# Substitutions in a minibinder against a YdhG-like protein

The target was a YdhG-like domain-containing protein from Nitrosarchaeum sp. AC2.

Target sequence: MTESKKQTQTIDEYIATFPKNIQDILEQIRQIIKKSASKSEETISYGIPTFKLNGNLVHFAAFKNHIGFYPTPSAIKLFKKELSPYKQAKGSVQFPLDKPIPFEIIKKIVKQRVKENLSKKS

Starting binder: MSEEDRKDYLDLAYGLLKDLEDEFSEEFMPFVYKAVEELKGSEEGFERLFDAVMRRVIRRREEQ

Modelled complex:
């Protein structure tokens, strides 16, 4: 029996709604975050993959032509030079799907966000 | 909760709106923007709104 419950309640369910090549990208981002933020909890908030550690840590999502990454305005500002090739807003950045996803930049940002969130609640 | 944490959800919301502009028609997006403006000050309201909007994105993708 196939259950078509696409009210995603887990990141597994969210990823399953995409084509295989996109699933592979999303899983890689998920694993980088899990490894860089080993004490974080994953969930779905705002309809998208969300990691929490002392509050919201990062979010990410797949769109038609890009990955949206939402690491907060402080991270966007701090990594402005490395993120300069990408379209961005105050709290978001777009990684085009027709180009390599910058996994190393994502990793650096997540590690910084972990430091920020842990320092807020001592 | 710091004031910075409260502002982050607004910037998340506007980032999501920007990313959604390629997913929906020019006719639909104004309604989403209007809903965001009406829900300012309510993180729970934004969360429910984007839960619904993202569900629609998934449905539209499945129709293709």

All structures and binding outcomes here were computed, and none was checked by experiment.

## Round 1: L to Y at position 16

Changing the binder from L to Y at position 16 badly hurt predicted binding. L16, on helix 1, had rested against the target's Y46 and Y70, whereas the variant could not be placed reliably. A bulky, polar-tipped ring may not have fitted there. The starting design remained the current lead.

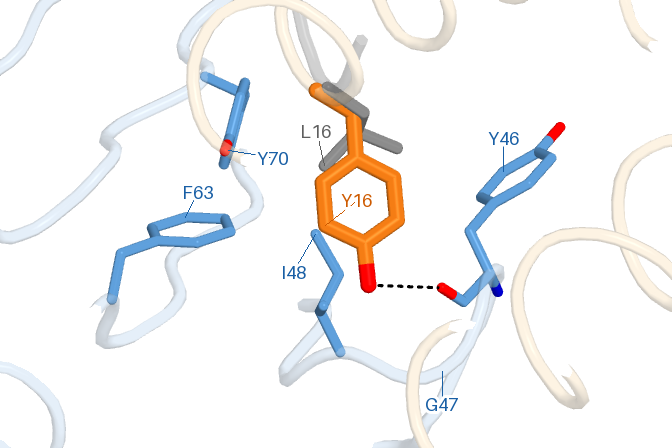
L to Y at position 16, with the old side chain gray, the new one orange and target residues, including Y46 and Y70, blue. These views use one predicted model apiece and draw its polar contacts as dashes; only those that persist from model to model count as bonds in the text.

## Round 2: E to A at position 43

Next came E to A at position 43, on helix 3, and predicted binding declined. E43 had hydrogen-bonded to the target's Y46, which alanine only grazed. Losing that bond with nothing in return may explain the cost.

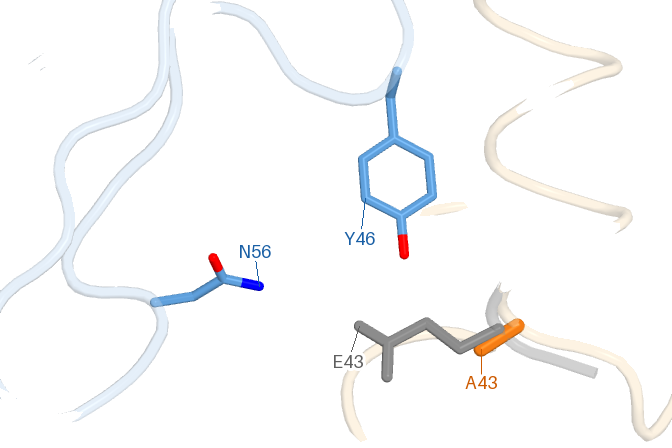
E to A at position 43, beside target Y46 and N56.

## Round 3: D to I at position 11, E to N at position 23

With D to I at position 11 and E to N at position 23, the binder was predicted to bind far more weakly. On helix 1, D11 had met the target's P73 and K90, while E23 lay against F63 and K64 and hydrogen-bonded to the K64 backbone. No trustworthy complex emerged, and either substitution could have been responsible.

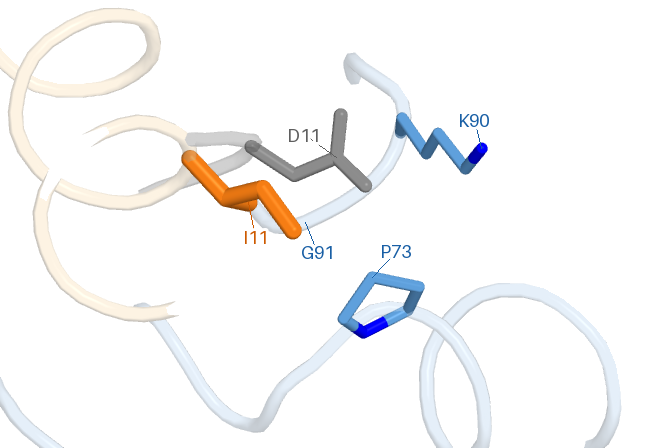
D to I at position 11, near target P73, K90 and G91.

## Round 4: L to V at position 16, E to R at position 47

After L to V at position 16 and E to R at position 47, computed affinity came out lower. The shorter valine kept the target's Y70 but lost Y46, and R47 only brushed Y46, where E47 had packed. The binder's E43 also lost its bond to that tyrosine, suggesting a generally looser hold on it. Farther away, M54 and I58 lost contact with target F63 and T17, respectively.

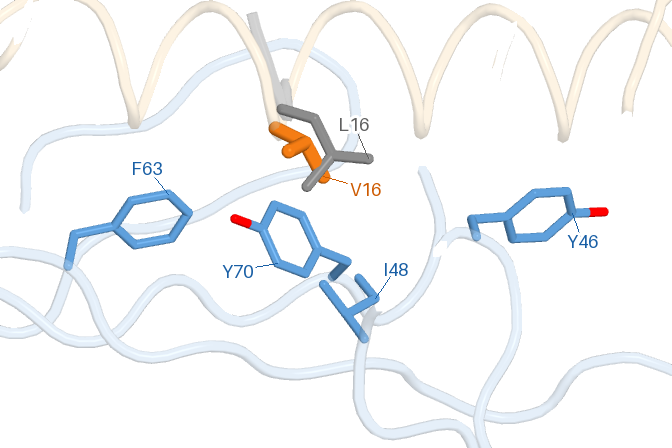
L to V at position 16, among target Y46, I48, F63 and Y70.

## Round 5: M to V at position 54

According to the model, M to V at position 54 probably lowered affinity. From helix 3, methionine had spanned the target's G47, I48 and F63. Valine kept the first two but seemed too short to reach the F63 ring.

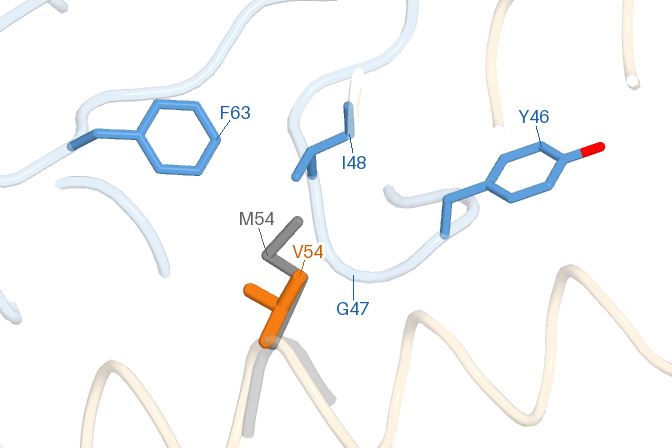
M to V at position 54, with target G47, I48 and F63.

## Round 6: F to Y at position 46, R to Q at position 55

Pairing F to Y at position 46 with R to Q at position 55 helped predicted binding, and both helix 3 substitutions entered the current lead. The binder's residue 46 still only skimmed the target's Y46, and Q55 sat against target Q7 as arginine had. E43 even lost its hydrogen bond. These contacts did not explain the gain, and neither substitution could be credited alone.

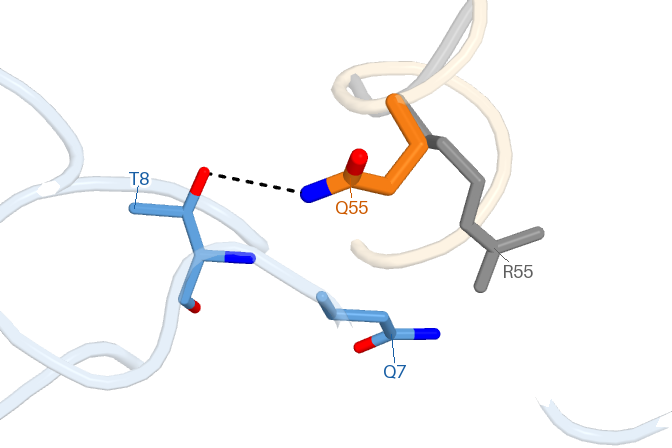
R to Q at position 55, beside target Q7 and T8.

## Round 7: D to Q at position 19

The next substitution was D to Q at position 19, and modelled binding fell steeply. From helix 1, D19 had nestled against the target's F63, H66 and Y70, with hydrogen bonds to H66, Y70 and Q94. The variant had no dependable placement, perhaps because longer, uncharged glutamine could not reproduce that network.

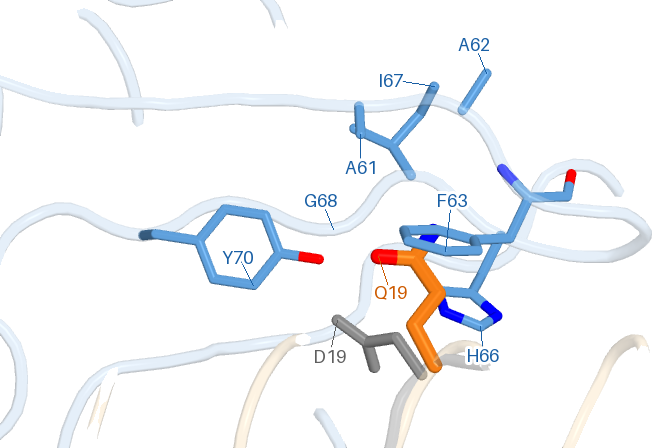
D to Q at position 19, overlaid on the earlier pose near target F63, H66 and Y70.

## Round 8: G to E at position 15

Carrying G to E at position 15, the binder was expected to bind much less strongly, and its position became uncertain. G15 had only lightly touched the target's Y70 and S92. Having no side chain, it plausibly let helix 1 approach too closely for a glutamate to fit.

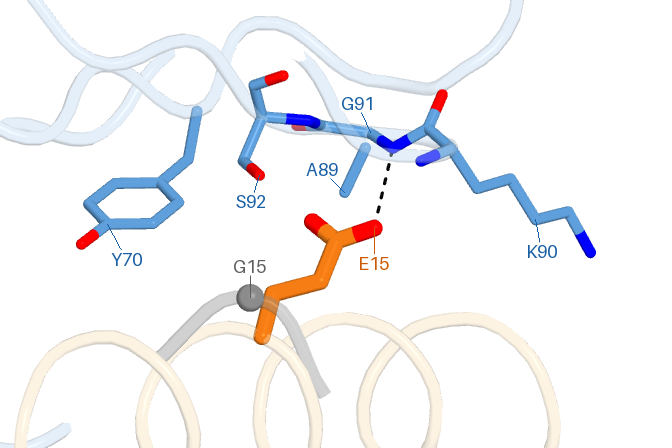
G to E at position 15, facing target Y70, K90 and S92.

## Round 9: Q to L at position 55

Predicted affinity after Q to L at position 55 was about the same. Nonpolar leucine made less contact with the target's Q7 than glutamine had, while E43 regained its bond to target Y46. The effects may have been small or offsetting, and the current lead kept Q55.

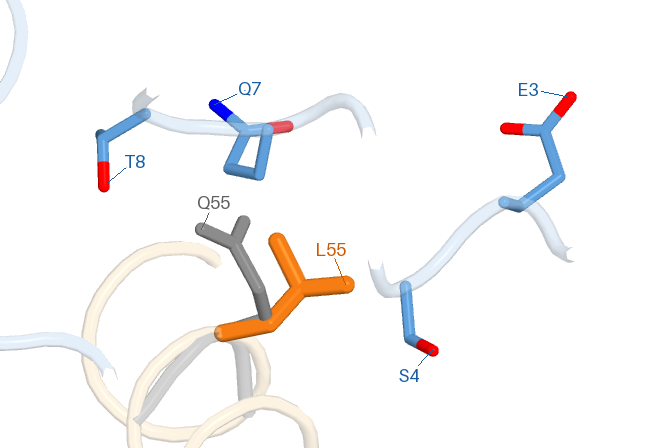
Q to L at position 55, near target S4, Q7 and T8.

## Round 10: D to Y at position 8, E to A at position 23

The model suggested that D to Y at position 8 with E to A at position 23 sharply lowered affinity. D8 had leaned on the target's T72 and P73, and E23 on F63 and K64, but the variant found no convincing fit. As in round 3, replacing E23 was a suspect, though the added tyrosine's bulk could also have mattered.

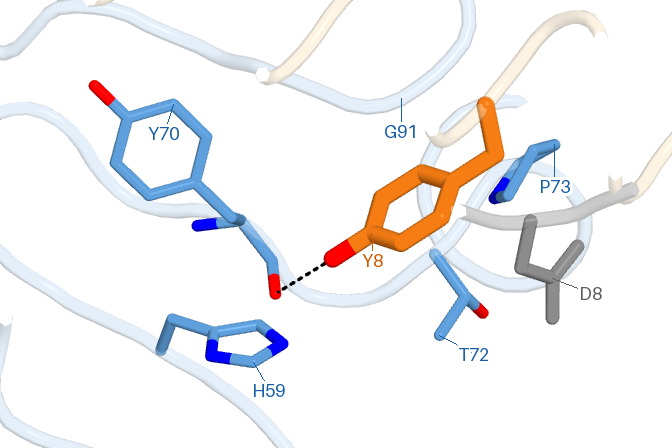
D to Y at position 8, beside target T72 and P73.

## Round 11: D to L at position 19

Testing D to L at position 19 showed severe harm to predicted binding, with no reliable complex. Leucine branches like aspartate, but its side chain cannot hydrogen-bond to the target's H66, Y70 or Q94. Together with round 7, this suggested that the site needed both short reach and polar chemistry.

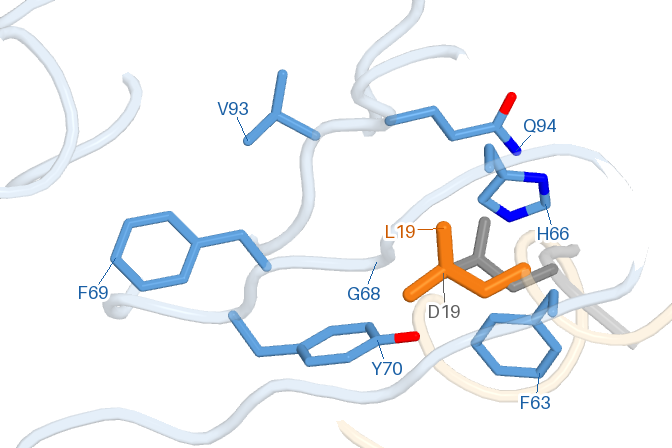
D to L at position 19, overlaid on the earlier pose near target H66, Y70 and Q94.

## Round 12: D to A at position 22, R to L at position 61

The binder received D to A at position 22 and R to L at position 61, and the predicted result was a large decline. D22 had skirted the target's K64, N65 and H66, while R61 lay on F18, an aromatic ring of the kind arginine often favors. Without a credible pose or separate tests, the cause stayed unresolved.

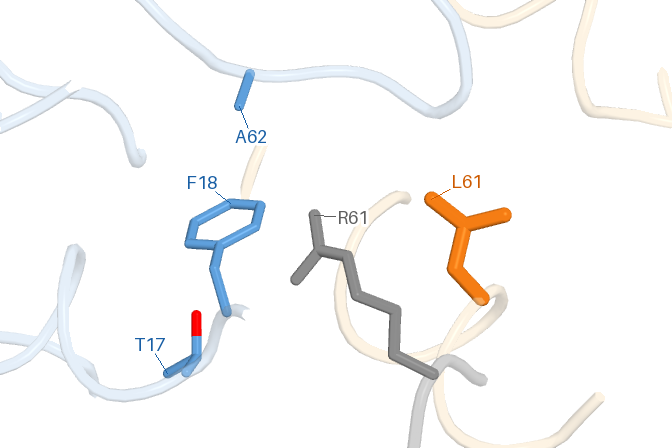
R to L at position 61, overlaid on the earlier pose near target T17 and F18.

## Round 13: F to M at position 50, D to A at position 51

With F to M at position 50 and D to A at position 51, the binder bound far less strongly in the model. M50 still met the target's Y46, but without phenylalanine's ring. A51 lost aspartate's packing on Y46 and its hydrogen bonds to the target backbone at Y46 and G47. New contacts elsewhere, including a salt bridge from D11 to target K90, evidently did not compensate.

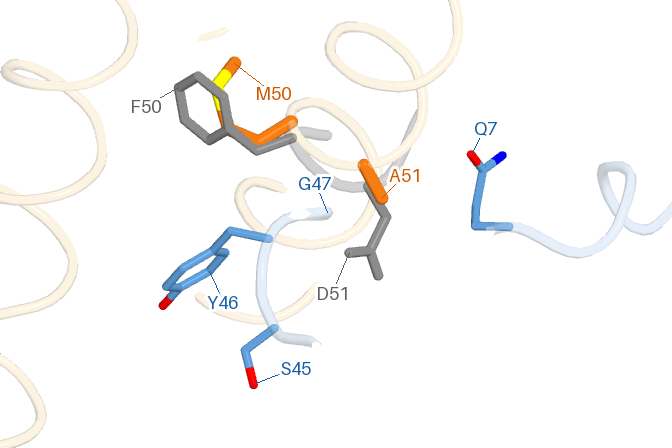
F to M at position 50 and D to A at position 51, with target Y46 and G47.

## Round 14: G to F at position 15, M to R at position 54

Following G to F at position 15 and M to R at position 54, computed affinity was much lower and the binder's placement unclear. Phenylalanine added bulk where glycine had grazed the target's Y70 and S92, and arginine brought charge to methionine's nonpolar site on G47, I48 and F63. Either could have disrupted the fit.

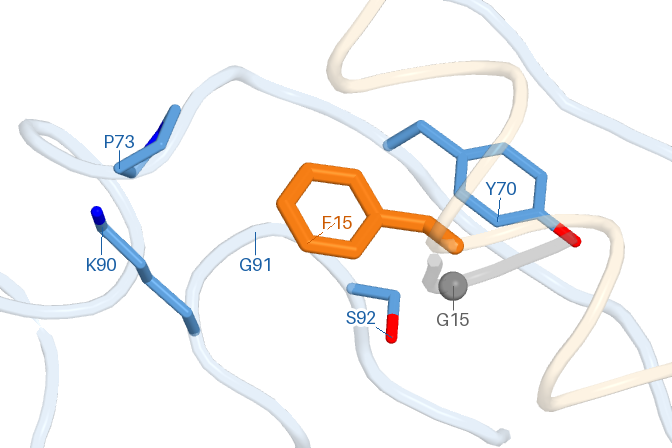
G to F at position 15, near target Y70, P73 and S92.

## Round 15: E to K at position 47

By the model's estimate, E to K at position 47 probably raised affinity, and it joined the current lead. Lysine lay against the target's Y46 as glutamate had, despite the like charge of target K52 nearby. E43 recovered its hydrogen bond to that tyrosine, while D51 lost its bond to the tyrosine's backbone. This trade offered no clear explanation.

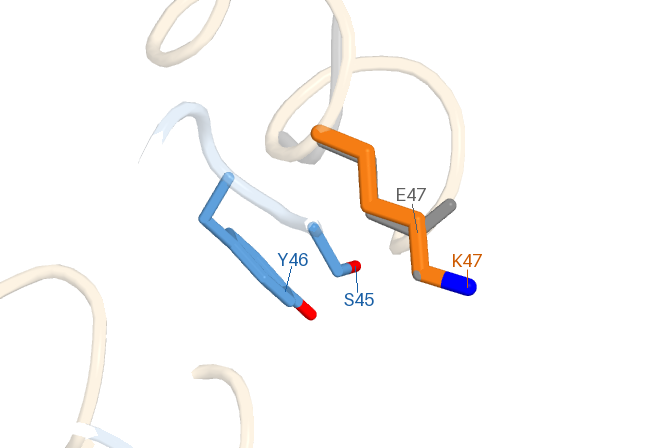
E to K at position 47, beside target S45 and Y46.

## Round 16: E to D at position 23

Substituting E to D at position 23 hurt predicted binding. Aspartate preserved the packing on the target's F63 and K64 and the backbone hydrogen bond, and D22 gained a bond to target H66. The contacts left the decline unexplained, though a shorter side chain may have made them less comfortably.

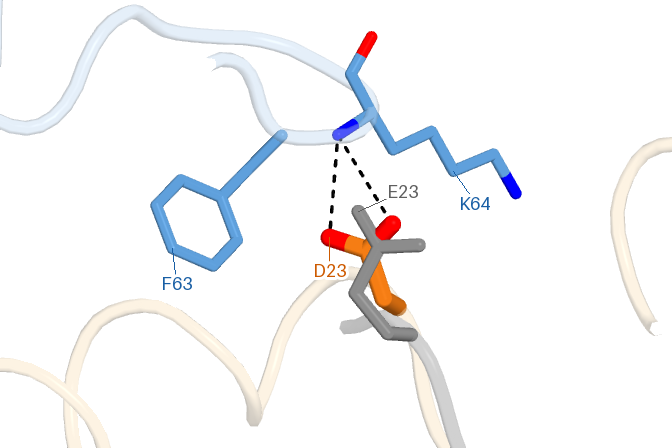
E to D at position 23, with target F63 and K64.

## Round 17: K to E at position 7

Then came K to E at position 7, and modelled binding was essentially unchanged. Neither side chain made lasting contact with the target, which likely made this helix 1 charge reversal tolerable. The current lead kept K7.

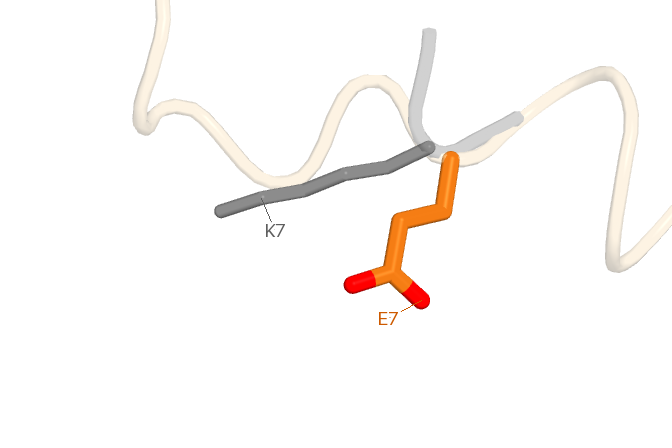
K to E at position 7, with no target residue near enough to draw.

## Round 18: E to D at position 23, D to A at position 51

Bearing E to D at position 23 and D to A at position 51, the binder was predicted to bind less strongly. D23 retained glutamate's contacts, while A51 lost the hydrogen bond to the target's G47 backbone. Since D23 alone had brought a comparable decline, any extra cost of alanine was unclear.

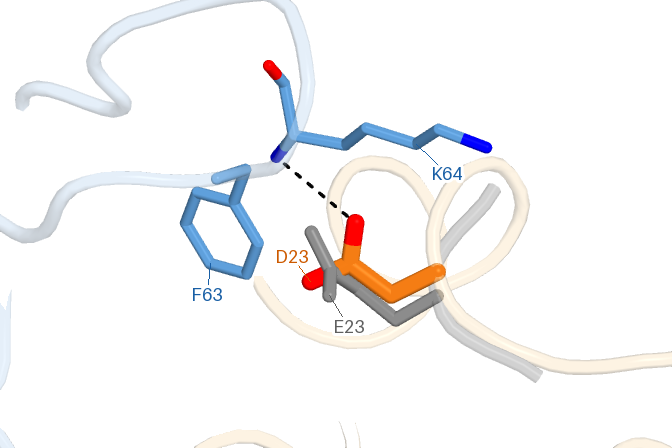
E to D at position 23 in the double variant, beside target F63 and K64.

## The final design and what the target wants

The best predicted design came from round 15. It combined F to Y at position 46, E to K at position 47 and R to Q at position 55, and its interface was confidently modelled.

Final binder: MSEEDRKDYLDLAYGLLKDLEDEFSEEFMPFVYKAVEELKGSEEGYKRLFDAVMQRVIRRREEQ

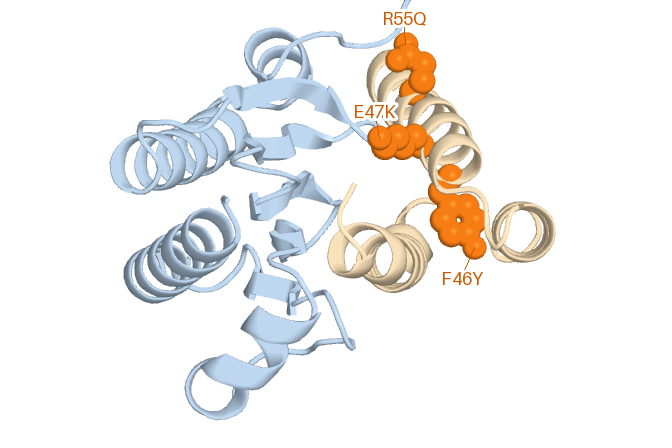
The final complex, with the target pale blue, the binder pale orange and the changed side chains as orange spheres.

The predictions favored two helices gathered around the target's aromatic Y46, F63 and Y70. On binder helix 1, that meant tiny glycine at 15, leucine rather than valine or tyrosine at 16, a hydrogen-bonding aspartate at 19 and glutamate's full length at 23. L12 and L20 added nonpolar packing but were never varied.

On helix 3, they favored glutamate over alanine at 43, lysine over glutamate at 47 and long, nonpolar methionine at 54. F50, D51 and R61, like D8 and D11 on helix 1, looked worth keeping, though they were changed only in pairs.

The substitutions to avoid, by these predictions, were those that added bulk at 15 or 16, disturbed the D19 network, or shortened 23 or 54. Positions 7 and 55 were more forgiving, and the predicted gains all came on helix 3, with helix 1 left intact.